The surface covered by this nanobody spanned one face of a helix, the loop following it, and a neighbouring patch of strand and loop, offering a mix of hydrophobic side chains, acidic groups and exposed backbone. It belonged to a GyrI-like domain-containing protein from Aestuariimicrobium.

The target sequence, possibly one domain of the full protein: MTEDVVQVRVRKVPEQQVVSLTRTVRVGQIDEHIERASQILGELAEPVAPVFVLYHGEVSEVTANPVEVCQPVRSLVGMPVRDEVVARVEPEHVEAYVTITKAETDYPEIMGAYGAVDEWVNRRRVVVSDSPREVYFADFSTARMDELVCDVAFPIEGYQGSLDTPTGQPARPHAG

The starting nanobody: EVQLVESGGGLVQAGGSLRLSCVASGITHSLEHAAWYRQPPGNERDWVATIFFSIKLYADSVKGRFTVSRDNAKNTLYLQMNSLEPEDTATYYCWDQKHQIWGQGTLVTVSS

Computed backbone of the complex, before any changes:
């Protein structure tokens, strides 16, 4: 009864100032893109929260679409922006999410997390208001396969229940 | 009011293909979060596939054979069904999560 039970939780995410880098990739290229983008973005400005990833189209073994890696930063003020890097504000929102292990981040296992949140929002008649995101709160390269590393999160509206954490960021303890 | 109308059902032999359409009228512009369900004769309505934003989800029984897609300009959700099996026989329903509404259904019969 361990890894088969998925618990959906809800949290408030404050407005975030982000720098992002987008590349068109297939599923096999996602990990490299996230790693390189995180390095580039972390050198441009002080990170203050975990990187999160947005998919601007279906990404599979045969289909490539833009994948946006977003790094929340302390401030966008005065920051130089390179050609490929976008500076923007990610709005405050409420999100429903599940936390998954490194092993569960592989395709197709990760789709189980998306399915769990989708089922949860449908059962509660909660509206998904924006694109899902994958929030990588742990050091993926050093994490064990059974270590929690990622939240699969859906921005939502219409939720009336309890919130998980009132912090300024999507929060999970880092593995290291 | 938002209405959903499915079409494209019919009789097809095992191994064949069909494409179902679901046209949304009224105020729905994108069918941003929408799904296909099916109800086999004498059985409960089962989930088939969901599309929301850039994410597509499939029931294990249809994965690799069915593809859900959306044309926002036409306010239309599609279900491409390939390699059909007799077990796929059902009335297929479109569902819009945002407005919590169902279409009337379109019957698919797969003969052996």
């Amino acid at each position: 009864m361990t890894e088969d039970v998925v618990q959906v939780r809800v949290r408030k995410v404050p407005e975030q100032q982000v720098v992002s880098l987008t590349r068109t990739v297939r599923v096999g290229q996602i990990d490299e893109h996230i790693e390189r983008a995180s390095q580039i973005l972390g050198e441009l400005a002080e990170p203050v929260a975990p990187v999160f990833v947005l998919y601007h189209g279906e990404v599979s073994e045969v289909t490539a679409n833009p994948v946006e890696v977003c790094q929340p930063v302390r401030s966008l003020v005065g920051m130089p922006v390179r050609d490929e890097v976008v500076a923007r504000v990610e709005p405050e929102h409420v999100e429903a999410y599940v936390t998954i292990t490194k092993a569960e981040t592989d395709y197709p296992e990760i789709m189980g997390a998306y399915g769990a949140v989708d089922e949860w929002v449908n059962r509660r008649r909660v509206v998904v208001s924006d694109s899902p995101r994958e929030v990588y709160f742990a050091d993926f390269s050093t994490a064990r396969m059974d270590e929690l590393v990622c939240d699969v999160a859906f921005p939502i509206e219409g939720y009336q229940g309890s919130l998980d954490t009132p912090t300024g960021q999507p929060a999970r303890p880092h593995a290291g | 009011e938002v209405q959903l109308v499915e079409s494209g059902g019919g009789l097809v032999q095992a191994g064949g293909s069909l494409r179902l359409s679901c046209v949304a009228s009224g105020i729905t512009h994108s069918l941003e979060h929408a799904a296909w369900y099916r109800q086999p004769p004498g059985n409960e309505r089962d989930w088939v596939a969901t599309i929301f934003f850039s994410i597509k989800l499939y029931a294990d029984s249809v994965k690799g054979r069915f593809t859900v897609s959306r044309d926002n300009a036409k306010n239309t959700l599609y279900l491409q069904m390939n390699s059909l099996e007799p077990e796929d026989t059902a009335t297929y329903y479109c569902w819009d999560q945002k407005h919590q509404i169902w279409g009337q259904g379109t019957l698919v019969t797969v003969s052996s």

Every structure and binding outcome here is a computed prediction, with no affinity measurement behind it. In the starting model, the binder's CDR2 loop lay across the site, His33 of CDR1 hydrogen-bonded to target Asp118, and CDR3 met the target around Asn122. Each candidate was made from the best design so far, the baseline, and compared with it.

Changing binder Ile55 to Thr was predicted to be severely damaging. The isoleucine had rested against target Tyr114, and with threonine no reliable binding pose emerged. A hydroxyl may have been unwelcome at this hydrophobic contact, and the baseline stayed as it was.

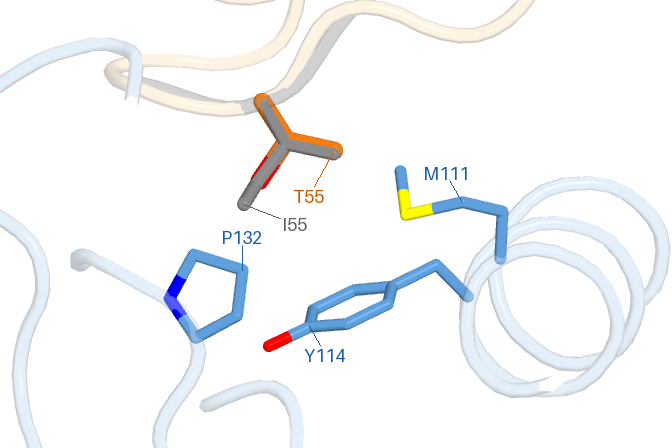
Binder Ile55 to Thr, laid onto the earlier pose, with the old side chain gray, the new one orange, and target Met111, Tyr114 and Pro132 blue. The close-ups each come from a single predicted structure, whose polar contacts are dashed; the description keeps to bonds found in a majority of the models.

The paired binder substitutions Phe52 to Met and Leu57 to Trp were predicted to be neutral. Phe52 had touched target Tyr114, Asp118, Pro132 and Phe154, whereas methionine met Met111 and Tyr114. Binder position 57 left the helix for target Tyr55 and Gly57. Because the nanobody docked differently, this said little about either side chain in the original pose. Neither was kept.

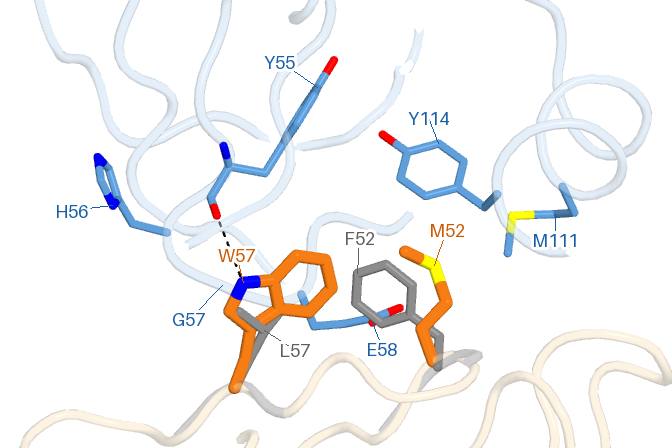
Binder Phe52 to Met and Leu57 to Trp, with the old binder laid onto the new pose, near target Tyr55, Gly57, Met111 and Tyr114.

Binder Ser54 to Asn was predicted to boost binding, and it entered the baseline. Both residues hydrogen-bonded to the backbone of target Tyr55 and lay against Gly57, though only serine also packed against Tyr55. The longer amide may have reached the backbone more comfortably, but the contacts did not clearly explain the gain.

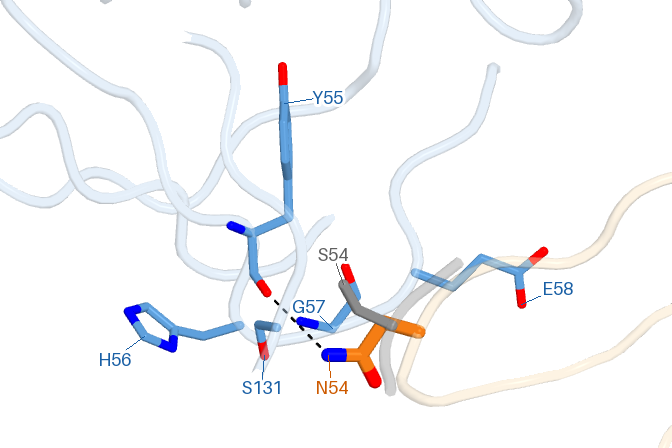
Binder Ser54 to Asn beside target Tyr55, His56 and Gly57.

Ile55 to Val in the binder was predicted to be beneficial and was carried forward. Valine kept the contact with target Tyr114 and added Pro132, while binder Phe52 gained target Val128 and binder Phe53 gained target Ser129. Trimming one carbon perhaps let CDR2 settle closer. Since valine and threonine are similar in shape, threonine's earlier penalty probably came from its polarity.

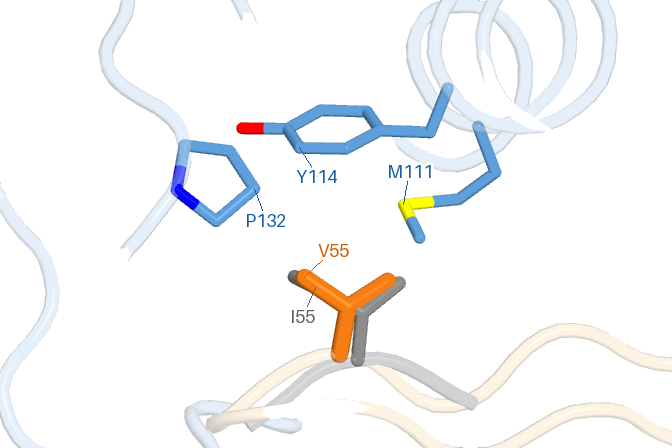
Binder Ile55 to Val among target Met111, Tyr114 and Pro132.

In CDR3, binder Gln97 to Asn was predicted to diminish binding sharply, so the baseline held. The shorter amide preserved hydrogen bonds to target Asn122 and the Val126 backbone and added the Val128 backbone. Binder Thr50 and Trp95 also gained hydrogen bonds. However, binder Phe53, Val55 and Lys56 lost packing against target Ser129, Pro132 and Glu58, respectively, which may have outweighed those gains.

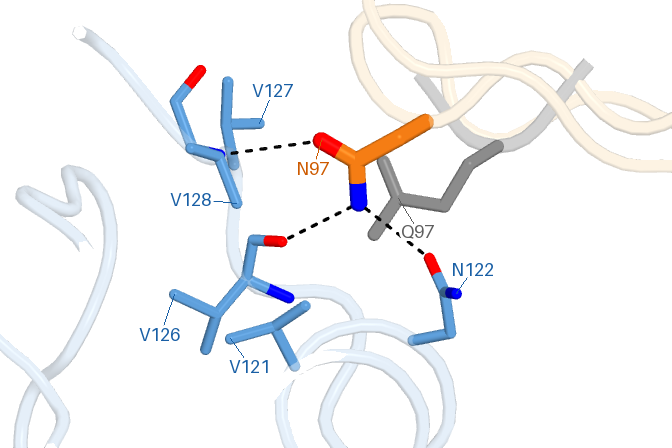
Binder Gln97 to Asn near target Asn122, Val126 and Val128.

A candidate carrying binder His33 to Thr was predicted to be strongly deleterious and was dropped. Threonine still touched target Val128 but lost histidine's hydrogen bond to Asp118, presumably for lack of reach. Binder Thr50 bonded to that aspartate instead, while CDR3 lost contacts with target Asn122 and Arg125.

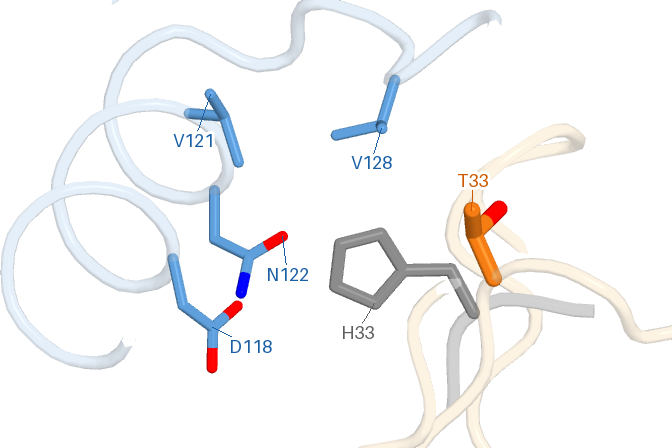
Binder His33 to Thr with target Asp118, Asn122 and Val128.

Combining binder Leu57 to Pro with Gln97 to Asn was predicted to be highly damaging. Proline traded target Tyr114 for Gly115, and the asparagine bonded to the target's loop backbone but missed Asn122. The pose shifted, pulling binder Phe53 off target Val128, Ser129 and Asp130. Proline's rigid backbone may have distorted CDR2, although Asn97 had already fared badly alone. The pair was discarded.

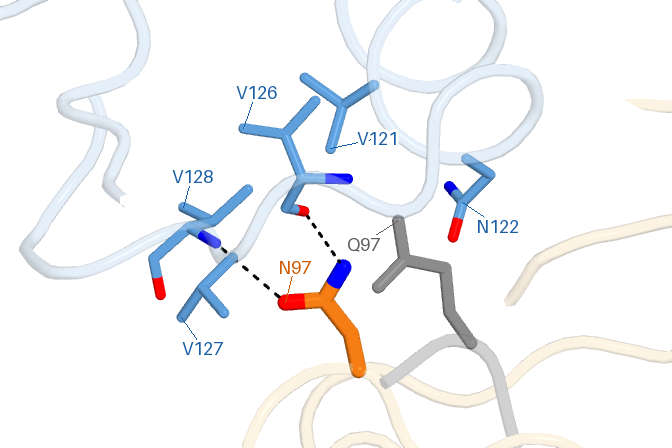
Binder Gln97 to Asn in the Pro57 candidate, beside target Asn122, Val126 and Val128.

Together, binder Phe52 to Val and Gln97 to Asn were predicted to be advantageous, and both joined the baseline. Valine gave up target Asp118 and Val128 but retained the hydrophobic Pro132 and Phe154. The asparagine bonded to target Asn122 and the backbone of Val126 and Val128. Binder Phe53 gained target Pro132, and binder Thr50 bonded to target Asp118, as it had in several rejected candidates.

Only Val52 separated this design from the one with Asn97 alone, so the smaller side chain plausibly let both loops fit at once. Whether it would have helped without Asn97 was not tested.

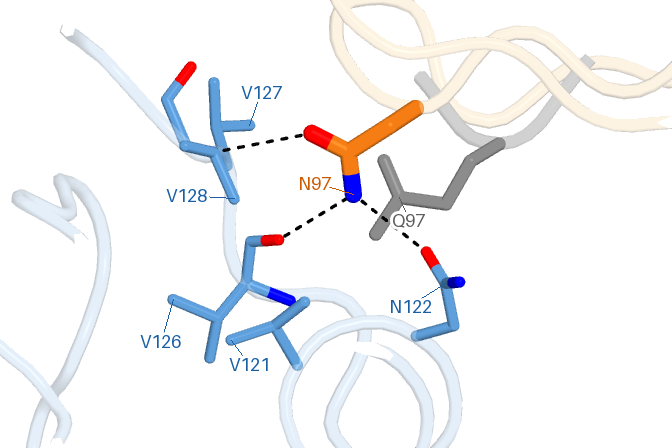
Binder Gln97 to Asn in the Val52 candidate, beside target Asn122, Val126 and Val128.

Binder Val52 to Ser with Leu57 to Gln was predicted to diminish binding greatly. Serine held on to target Pro132 but lost Phe154. Glutamine stayed against target Tyr114, exchanging packing on Asp118 for a hydrogen bond to the Gly115 backbone. Making both positions polar probably sacrificed hydrophobic burial, though the cost could not be divided between them. Neither was retained.

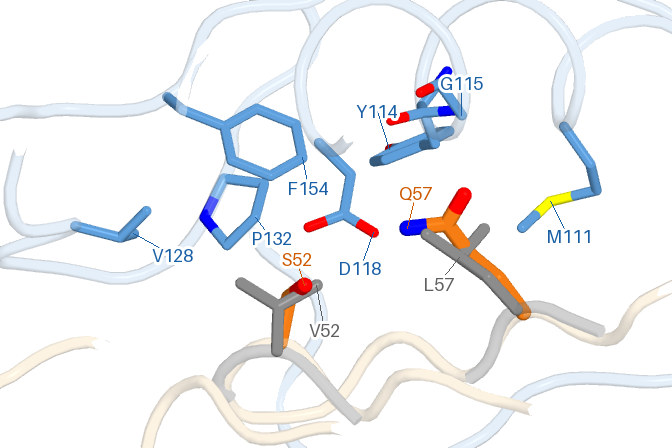
Binder Val52 to Ser and Leu57 to Gln with target Tyr114, Gly115, Asp118, Pro132 and Phe154.

On its own, binder Leu57 to Arg was predicted to be very deleterious, and leucine stayed. Arginine kept the contact with target Tyr114 and formed a salt bridge with Asp118, but binder Thr50 lost that aspartate and binder Trp95 lost its bond to target Asn122. A salt bridge may not repay the cost of stripping water from a charge and displacing an existing partner.

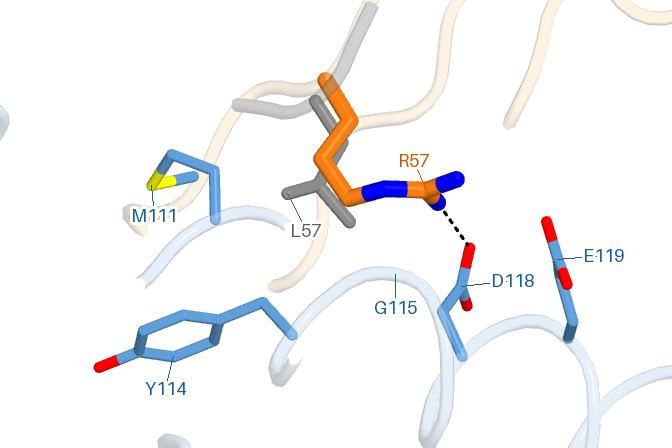
Binder Leu57 to Arg next to target Tyr114, Gly115 and Asp118.

The binder substitution Trp95 to His was predicted to be tolerated, without displacing the baseline. Tryptophan had hydrogen-bonded to target Asn122, whereas histidine found no lasting partner, and binder Asn97 lost its bond to the target's Val128 backbone. Those interactions therefore appeared dispensable here.

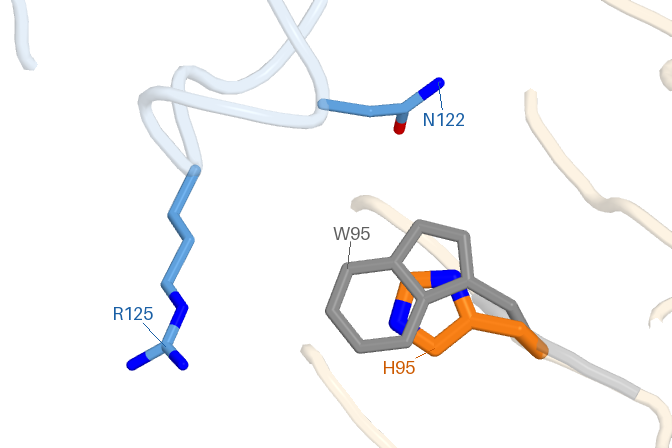
Binder Trp95 to His near target Asn122 and Arg125.

Pairing binder His33 to Gly with Asn54 to Leu was predicted to be severely deleterious. Glycine, having no side chain, gave up target Asp118 and Val128. Leucine touched target His56 but lost Gly57 and the hydrogen bond to the Tyr55 backbone. The result echoed the earlier loss of binder His33, although either substitution could have contributed, and both were set aside.

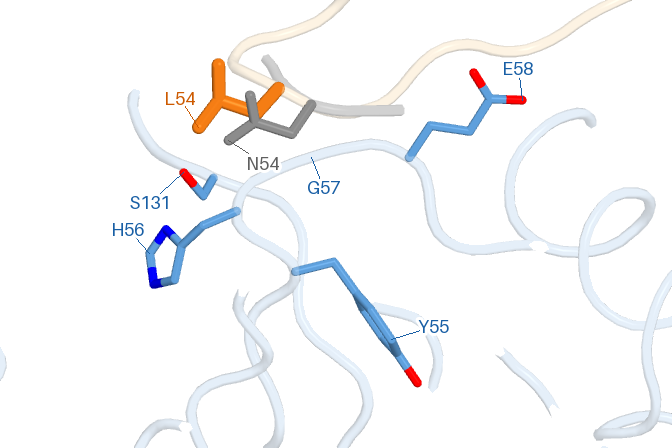
Binder Asn54 to Leu alongside target Tyr55, His56 and Gly57.

Binder Phe53 to Tyr plus Asn54 to Asp was predicted to be neutral, leaving the baseline unchanged. Tyrosine covered the same target stretch, Val128 through Pro132, and added hydrogen bonds to the Ser129 and Asp130 backbone. Aspartate remained against target His56 and Gly57 but lost the Tyr55 bond, perhaps because it lacks asparagine's donor group.

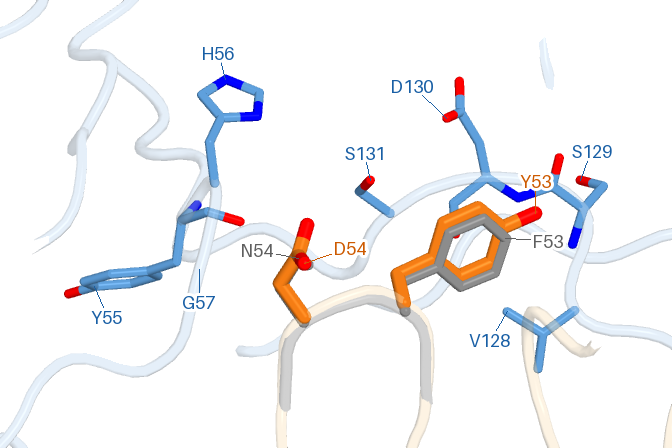
Binder Phe53 to Tyr and Asn54 to Asp with target Tyr55 through Gly57 and Val128 through Ser131.

Alone, binder Phe53 to Tyr was predicted to be tolerated but was not adopted. It again bonded to the backbone of target Ser129 and Asp130, possibly just replacing bonds otherwise made to water. The similar outcomes with and without binder Asp54 suggested that the bond to target Tyr55 was not essential, at least with this tyrosine present.

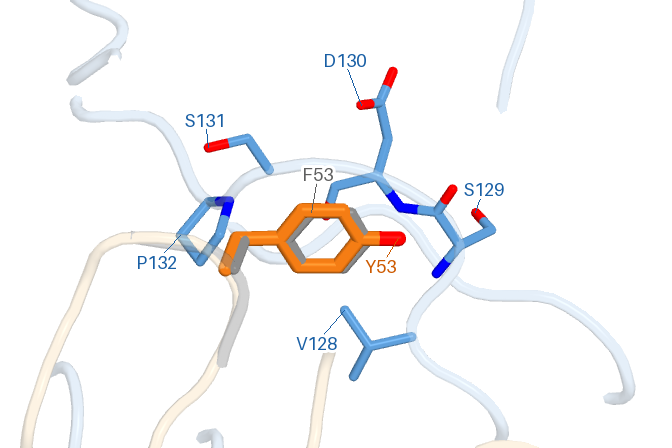
Binder Phe53 to Tyr beside target Val128 through Pro132.

Changing binder Phe53 to Leu was predicted to diminish binding steeply, so phenylalanine remained. Its ring had spanned target Val128 through Pro132, while leucine reached only Asp130 and Ser131. Given that tyrosine was tolerated, this position seemed to need a broad aromatic face.

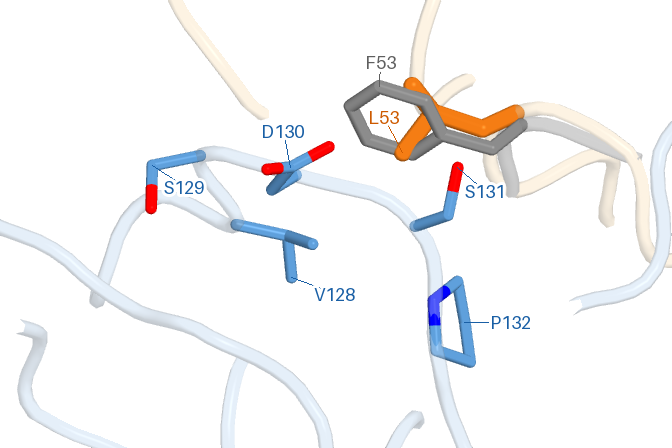
Binder Phe53 to Leu beside target Val128 through Pro132.

The best design overall carried Phe52 to Val, Ser54 to Asn, Ile55 to Val and Gln97 to Asn. It was predicted to bind far better than the starting nanobody, with a confidently modelled interface.

Its sequence: EVQLVESGGGLVQAGGSLRLSCVASGITHSLEHAAWYRQPPGNERDWVATIVFNVKLYADSVKGRFTVSRDNAKNTLYLQMNSLEPEDTATYYCWDNKHQIWGQGTLVTVSS

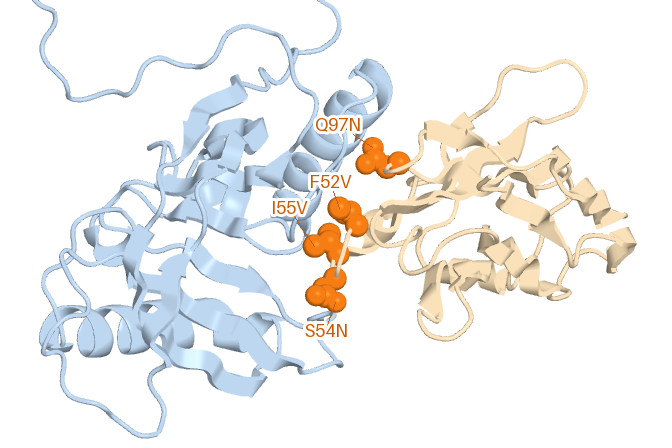
The final complex, with the target pale blue, the binder pale orange, and side chains that differ from the start as orange spheres.

Against this target, the predictions favored an interface carried by CDR2. They preferred an aromatic ring at binder position 53, lying along the target loop from Val128 to Pro132, with compact hydrophobic neighbours: Val52 against target Pro132 and Phe154, and Val55 and Leu57 against target Tyr114. At binder position 54, asparagine did better than serine, and aspartate was tolerated alongside Tyr53.

Around that core, they favored binder His33 bonding to target Asp118, and an amide at binder position 97 reaching target Asn122 and the nearby backbone, with asparagine advantageous only in the company of Val52. Binder position 95 accepted either tryptophan or histidine. The binder changes they argued against were shrinking His33, removing the ring at 53, and putting polar, charged or proline residues into the hydrophobic group at 52, 55 and 57, even when a new hydrogen bond or salt bridge came with the change.